Mutating a minibinder against a Sulfuricurvum VOC family protein

The target is a VOC family protein from Sulfuricurvum sp.

Target sequence: MQNLIVNLAVRDIGESIAYYRDILGFTPIMAVSEDKSSFSPELEEGKRYLFAMVQSGGVEIMLQQDESLREDVGDFFTDIGASVTFYIRVDDVDGWYETIAPKVEIIKPIETTWYGMREFYIRDINGYVLAFATQVI

Starting binder: NEYRFSAPGRIFWEVLQIQMEEIKSLDDPEEIREGVEELVDFLERFGERFGFDVEELKKEIEKLQ

The predicted pose of the binder on its target:
């Protein structure tokens, strides 16, 4: 095994890019239009997309429109979202919490855990659960 | 060549094919060069992530100049 890159099924690529960019501070690095005529990270008004990649530091996330992913891999999921959490290590989780907490659905408020992590959990626009954490011990 | 390793790999491959056909339709040498440069940059940034032979495909794209 060499690396892991997650590919998240989403309902709307443009809305998901805007959420990850504007709320979670990710940088879009690629967006593929539905007709595949464009691969620019900059979204064009009125254009529909089927795939994107977003990045923040060493974290890369792929996003694929749910219908496109079903076409490619099959009908392996009923609903978008998962019984999984994405645990993201960050440099300053307290500052990050202060920045994004007013803008997102909080699953679990920030706390310091018995295992030495300061962390909080959110639900994204598609129902995926993300944790942000800094090691404090 | 057909590189169909994954869902994102298929999308990446189809983008390459569509963009190469679009470049072949151009008449202006500067537009061709700009199109080749953009597509080579795209390939160099993302191609290995999707399991493509970047150097082989780069050579194919650069023949369009």
């Amino acid at each position: 095994m060499q690396n892991l890159i997650v590919n998240l099924a989403v309902r709307d690529i443009g809305e998901s890019i805007a959420y990850y960019r504007d709320i979670l501070g990710f940088t879009p690095i690629m967006a593929v239009s539905e007709d595949k005529s464009s691969f620019s990270p900059e979204l064009e008004e009125g254009k529909r997309y089927l795939f994107a990649m977003v990045q923040s530091g060493g974290v890369e996330i792929m996003l694929q429109q749910d219908e496109s992913l079903r076409e490619d891999v099959g009908d392996f999921f009923t609903d978008i979202g998962a019984s999984v959490t994405f645990y993201i290590r960050v440099d300053d989780v307290d500052g990050w919490y202060e920045t994004i907490a007013p803008k997102v659905e909080i699953i679990k408020p920030i706390e310091t855990t018995w295992y030495g992590m300061r962390e909080f959990y959110i639900r994204d626009i598609n129902g995926y659960v993300l944790a942000f954490a800094t090691q404090v011990i | 060549n057909e590189y169909r390793f994954s869902a994102p790999g298929r999308i990446f491959w189809e983008v390459l094919q569509i963009q190469m056909e679009e470049i072949k339709s151009l008449d202006d040498p500067e537009e061709i060069r700009e199109g080749v440069e953009e597509l080579v940059d795209f390939l160099e940034r993302f191609g290995e992530r999707f399991g493509f032979d970047v150097e082989e495909l780069k050579k194919e794209i650069e023949k369009l100049q």

All structures and binding changes here are computed predictions, not measurements.

1. The first candidate is I18V+E38Q. Binder I18 rests against target K36, and binder E38 against target F39. In the computational screen, the pair is predicted to leave binding about unchanged, so the starting design remains the incumbent. V18 still reaches K36, while Q38 only grazes F39, which suggests that close contact from position 38 is dispensable.

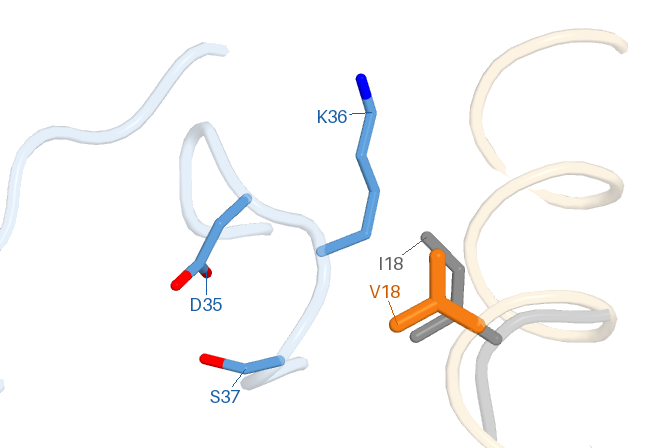
Close-up of I18V near target D35, K36 and S37, with the old side chain gray, the new one orange and target residues blue. These views use one predicted model apiece and draw its polar contacts as dashes; the text goes by what most predictions agree on, which may be fewer bonds.

2. A7S changes a first-helix alanine that lies against target D72. Taken on its own, it appears to favor predicted binding and becomes the incumbent. S7 keeps that contact and adds hydrogen bonds to target Q64 and D72. The likely benefit is a hydroxyl that engages two polar neighbors with very little extra bulk.

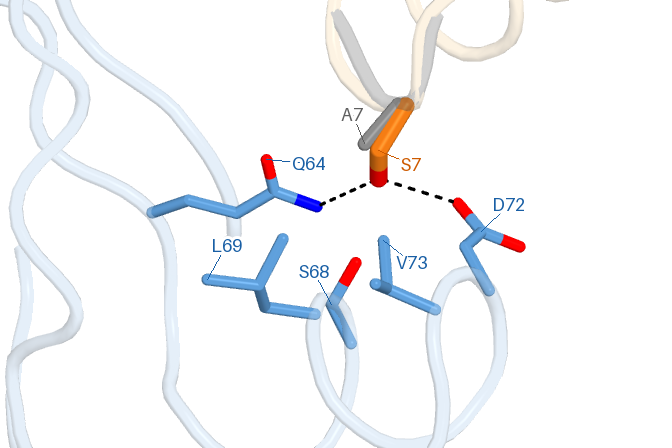
A7S beside target Q64, L69 and D72.

3. P8G replaces a proline that sits against target F51 and M62. Set against the incumbent, the variant has inferior modelled binding and is dropped. G8 hardly reaches F51 and loses M62. The ring probably supplies useful hydrophobic surface, and glycine may also make this end of the helix more flexible.

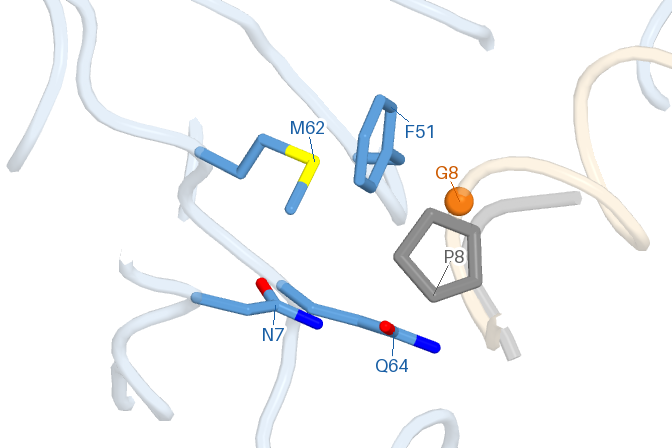
P8G beside target F51 and M62.

4. In Q19N+K59R, the old Q19 hydrogen-bonds to the backbone of target K36 and S37 and leans on target F39. Binder K59, in the third helix, has no stable target contact. In terms of predicted binding, the pair is superior to the incumbent and replaces it. N19 keeps the S37 bond and F39 contact but lacks the K36 bond, binder I18 gains contact with S37, and R59 stays out of the interface. The shorter amide may let the helix settle differently, but neither mutation is tested alone.

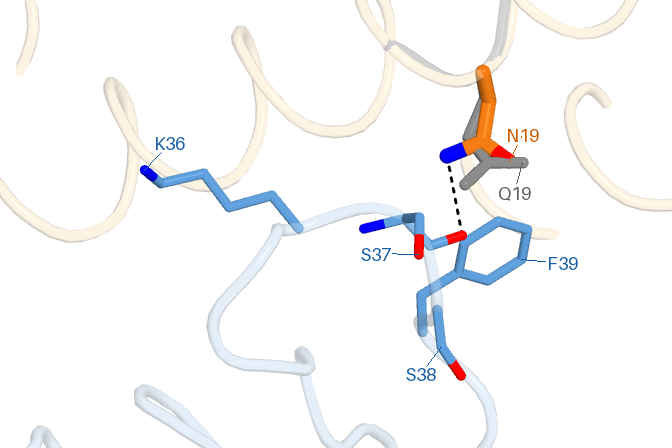
Q19N beside target K36, S37 and F39.

5. E38W+F42Y changes two second-helix residues that touch target F39, with binder F42 also meeting target M30. Predicted affinity is sharply down, and the pair is discarded. Both new rings touch F39, but Y42 loses M30. Binder I18 also loses its packing with target S37, and binder N19 with F39. Either tryptophan's bulk or tyrosine's hydroxyl could be disturbing this hydrophobic patch.

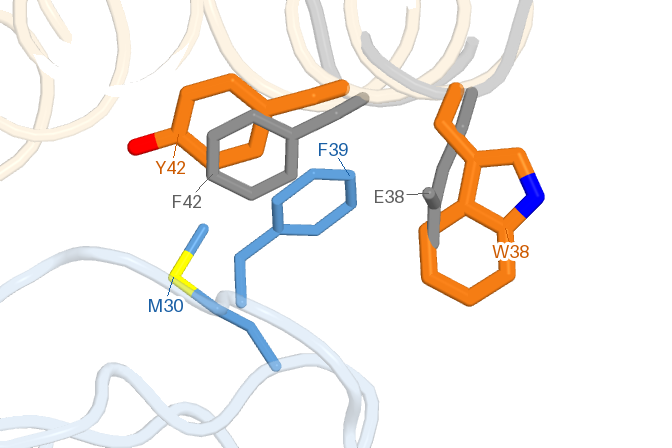
E38W+F42Y beside target M30 and F39.

6. E38D shortens the binder glutamate lying against target F39. For this variant, binding is expected to stay about the same, so E38 remains. D38 keeps the charge but only brushes the ring, again suggesting that this contact contributes little.

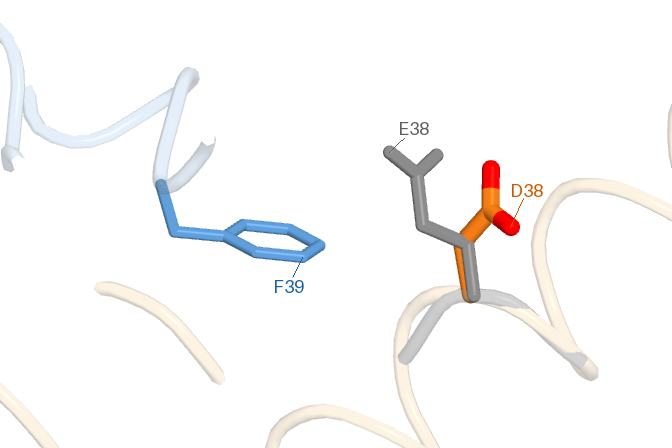
E38D beside target F39.

7. V15L+L39E+R49A alters three interface residues. Binder V15 touches target V32, K36 and F39, binder L39 touches target F39, and binder R49 forms a salt bridge with target E60. The screen predicts much weaker binding, and the incumbent stands. The variant cannot be placed reliably on the target, so its contacts are unknown. Crowding at 15, a charge in a hydrophobic spot at 39 and removal of the salt bridge are all plausible causes.

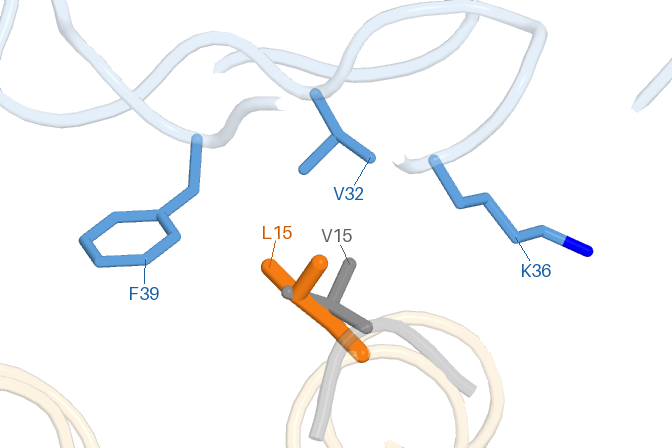
V15L beside target V32, K36 and F39.

8. P8V+E38R replaces the proline on target F51 and M62 and the glutamate on target F39. Taken together, the mutations appear to disfavor modelled binding and are not kept. V8 and R38 retain those partners, but binder I11 loses target Q64. Proline's particular shape may help seat the first helix, although the charge reversal at 38 could also be responsible.

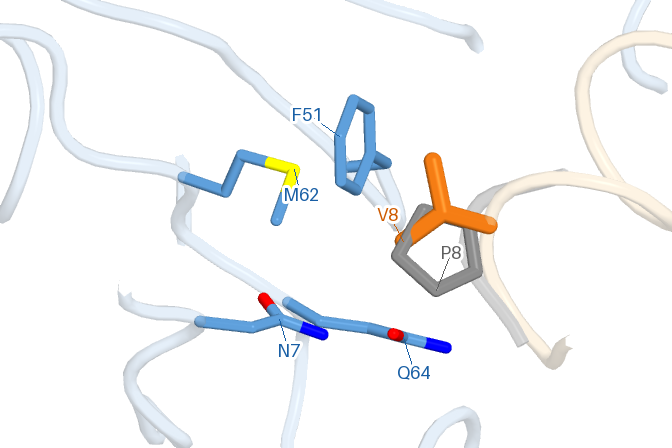
P8V beside target F51, M62 and Q64.

9. R10N removes a first-helix arginine that forms a salt bridge with target D72 but also lies near the positive charge of target K36. Set against the incumbent, the variant is about indistinguishable in predicted binding, so R10 stays. N10 makes only marginal contact with D72. Losing an attraction and a repulsion together may roughly cancel out.

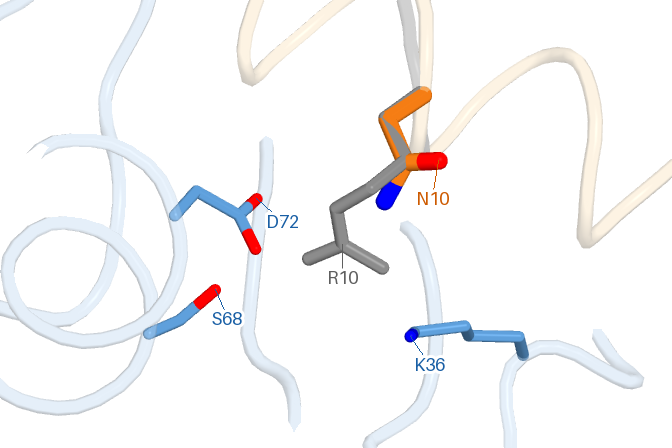
R10N beside target K36, S68 and D72.

10. E14D+I18V+F46H spans two helices. Binder E14 forms a salt bridge with target K36, binder I18 touches target K36 and S37, and binder F46 covers target I29, M30 and M53. In terms of computed binding, the trio is superior to the incumbent and is carried forward. D14 and V18 preserve the old contacts, while H46 gives up M53 and adds a hydrogen bond to the I29 backbone. Binder N19 regains its K36 backbone bond, and binder F50 picks up M30. Histidine's ability to both pack and hydrogen-bond is an attractive explanation, but its share is not isolated.

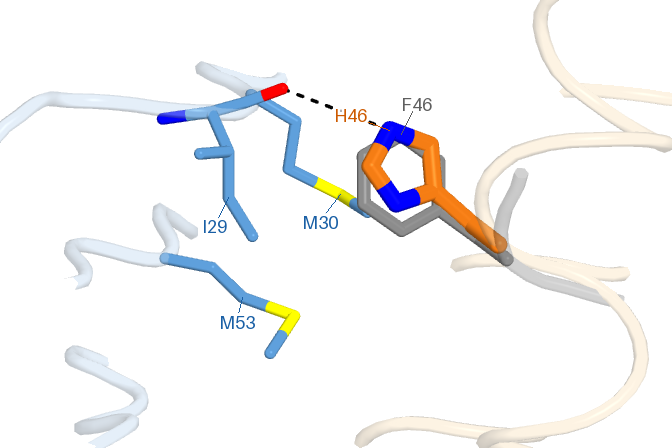
F46H beside target I29, M30 and M53.

11. S7T+L39Y changes the serine bonded to target Q64 and D72 and the leucine against target F39. Expected affinity falls steeply, and the incumbent holds. T7 touches D72 but makes neither hydrogen bond, and Y39 finds no lasting partner. Binder N19 loses its bond to target K36, and binder E38 and F50 lose target F39 and M30, respectively. Threonine's methyl may misorient the hydroxyl, while tyrosine may shift the second helix.

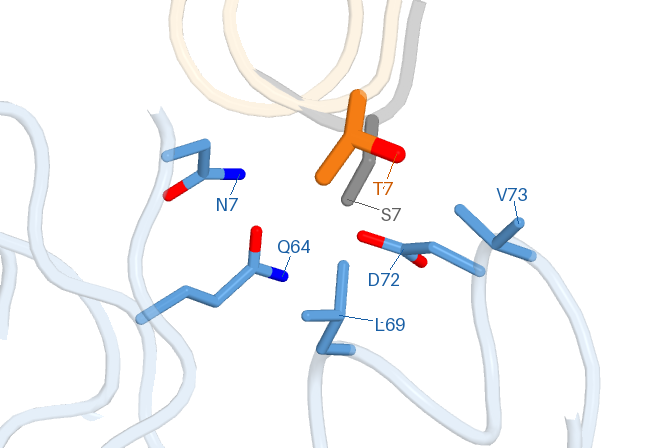
S7T beside target Q64, L69 and D72.

12. L39F changes only the binder leucine that meets target F39. For this variant, predicted binding deteriorates greatly, so L39 stays. The new ring still touches target F39, and binder N19 loses its bond to the target K36 backbone. That hardly explains so large a drop, but the position may need leucine's combination of shape and hydrophobicity.

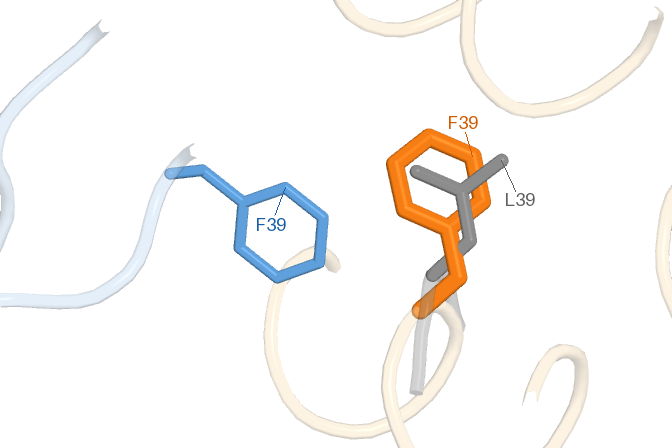
Binder mutation L39F beside the target's own F39.

13. S7R+F42H replaces the serine that bonds to target Q64 and D72 and the phenylalanine spanning target M30 and F39. In the screen, the pair is predicted to weaken binding severely and is set aside. No trustworthy bound arrangement emerges. Arginine may be too long for the serine's site, and histidine too polar for the hydrophobic patch, but their effects cannot be separated.

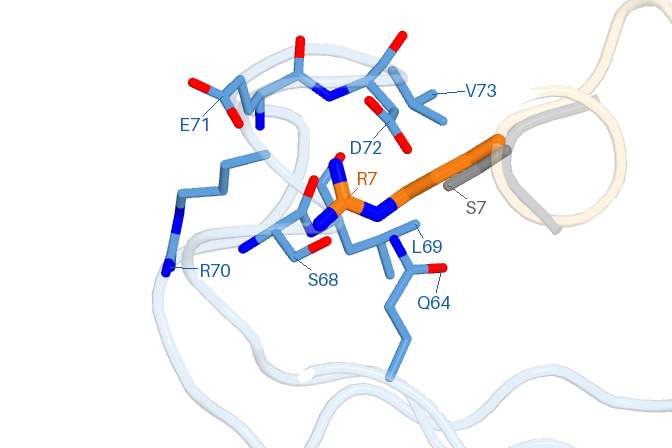
S7R, with the variant laid onto the earlier design's pose, near target Q64, L69, D72 and V73.

14. S7Y puts an aromatic ring in place of the serine linking target Q64 and D72. Taken on its own, it appears to disfavor computed binding, and S7 is retained. Y7 hydrogen-bonds to target N7 and Q64 and lies against target Q64, L69, D72 and V73. However, the D72 hydrogen bond is gone, and binder I11 loses Q64. The broader contact apparently does not make up for serine's compact fit.

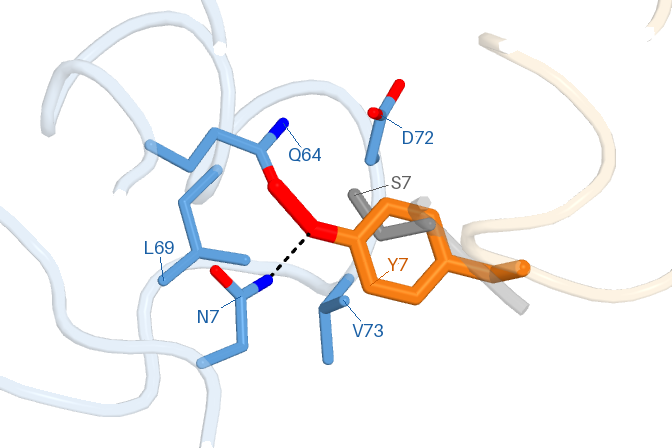
S7Y beside target N7, Q64, L69, D72 and V73.

15. F50W enlarges a second-helix ring that rests on target M30. Set against the incumbent, the variant has inferior predicted binding and is dropped. W50 contacts target M53 instead, and binder H46 loses its bond to the target I29 backbone. The larger ring probably sits differently and unsettles the histidine one turn away.

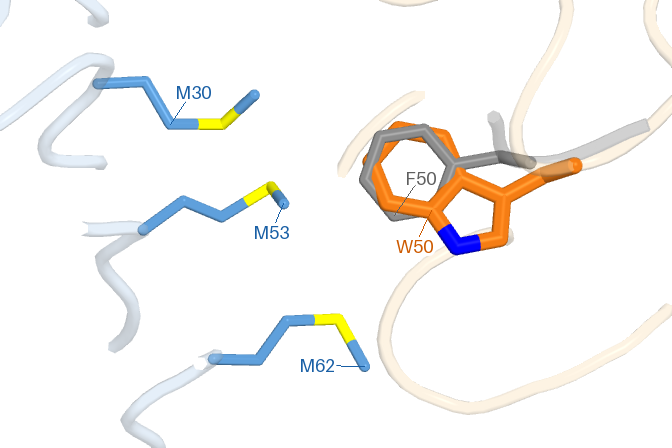
F50W beside target M30, M53 and M62.

16. N19T replaces the asparagine that bonds to the backbone of target K36 and S37 and touches target F39. In terms of modelled binding, it is inferior to the incumbent, so N19 stays. T19 only skims all three residues. Its short, branched side chain presumably cannot reach backbone groups that either amide, glutamine or asparagine, can.

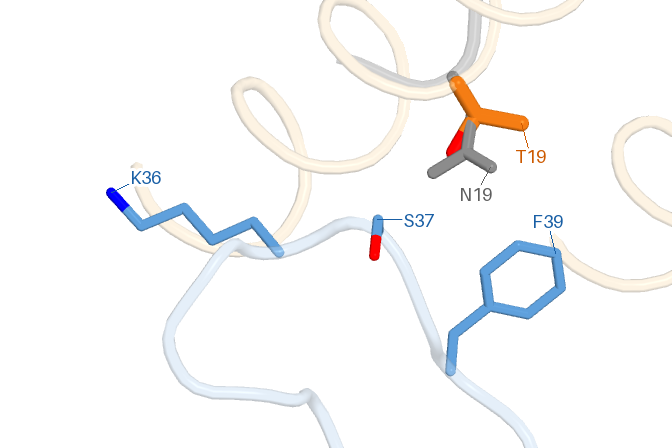
N19T beside target K36, S37 and F39.

17. E38S swaps the glutamate against target F39 for a small, neutral residue. Predicted affinity is essentially flat, and the incumbent is kept. S38 has only glancing contact with F39, so neither glutamate's length nor its charge seems necessary here.

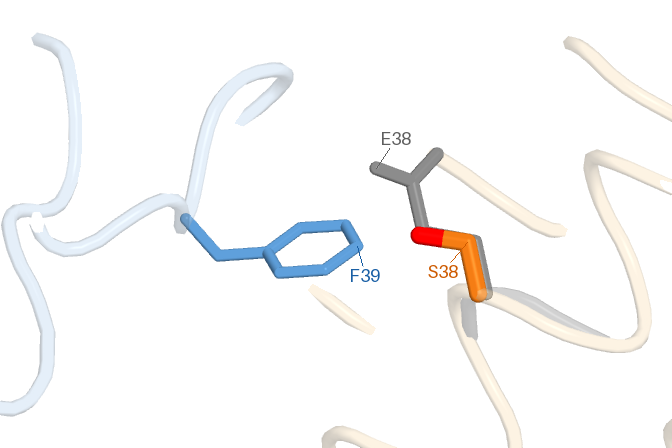
E38S beside target F39.

The best design overall is candidate 10, which carries A7S+E14D+I18V+Q19N+F46H+K59R. It is predicted to bind far better than the start, and its interface is modelled with confidence.

Final binder: NEYRFSSPGRIFWDVLQVNMEEIKSLDDPEEIREGVEELVDFLERHGERFGFDVEELKREIEKLQ

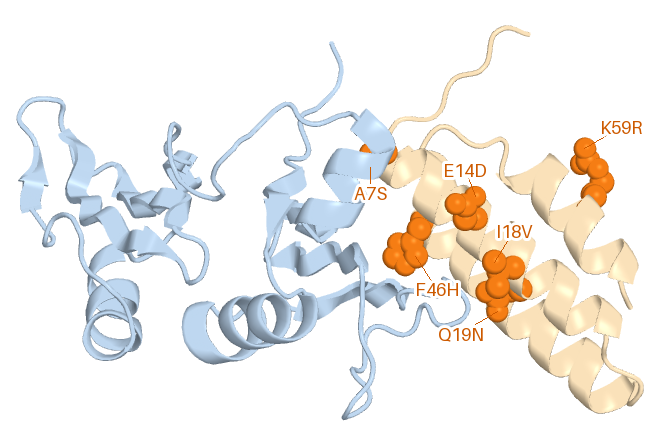
The whole final complex, with the target pale blue, the binder pale orange and side chains that differ from the start as orange spheres.

For this target, the predictions favor closely fitted hydrophobic contacts from two helices. On the first, binder P8 covers target F51 and M62, binder I11 meets target V32, L50, F51 and Q64, and binder V15 meets target V32, K36 and F39. On the second, binder L39 and F42 sit against target F39, while binder F42 and F50 cover target M30.

Around these, they favor compact polar side chains. The clearest case is serine at 7, bonding to target Q64 and D72. An amide at 19 reaches the backbone of the target's K36 and S37 loop. Histidine at 46 bonds to the target I29 backbone, though its support comes from a combined mutation. Binder D14 and R49 form salt bridges with target K36 and E60, respectively, but their individual value is untested. Position 10 tolerates asparagine, 18 valine, and 38 glutamine, aspartate or serine.

The predictions mainly disfavor extra bulk, above all an aromatic ring at binder position 39, but also tyrosine at 7 and tryptophan at 50. They likewise argue against trimming the proline at 8 to glycine or trading the amide at 19 for threonine.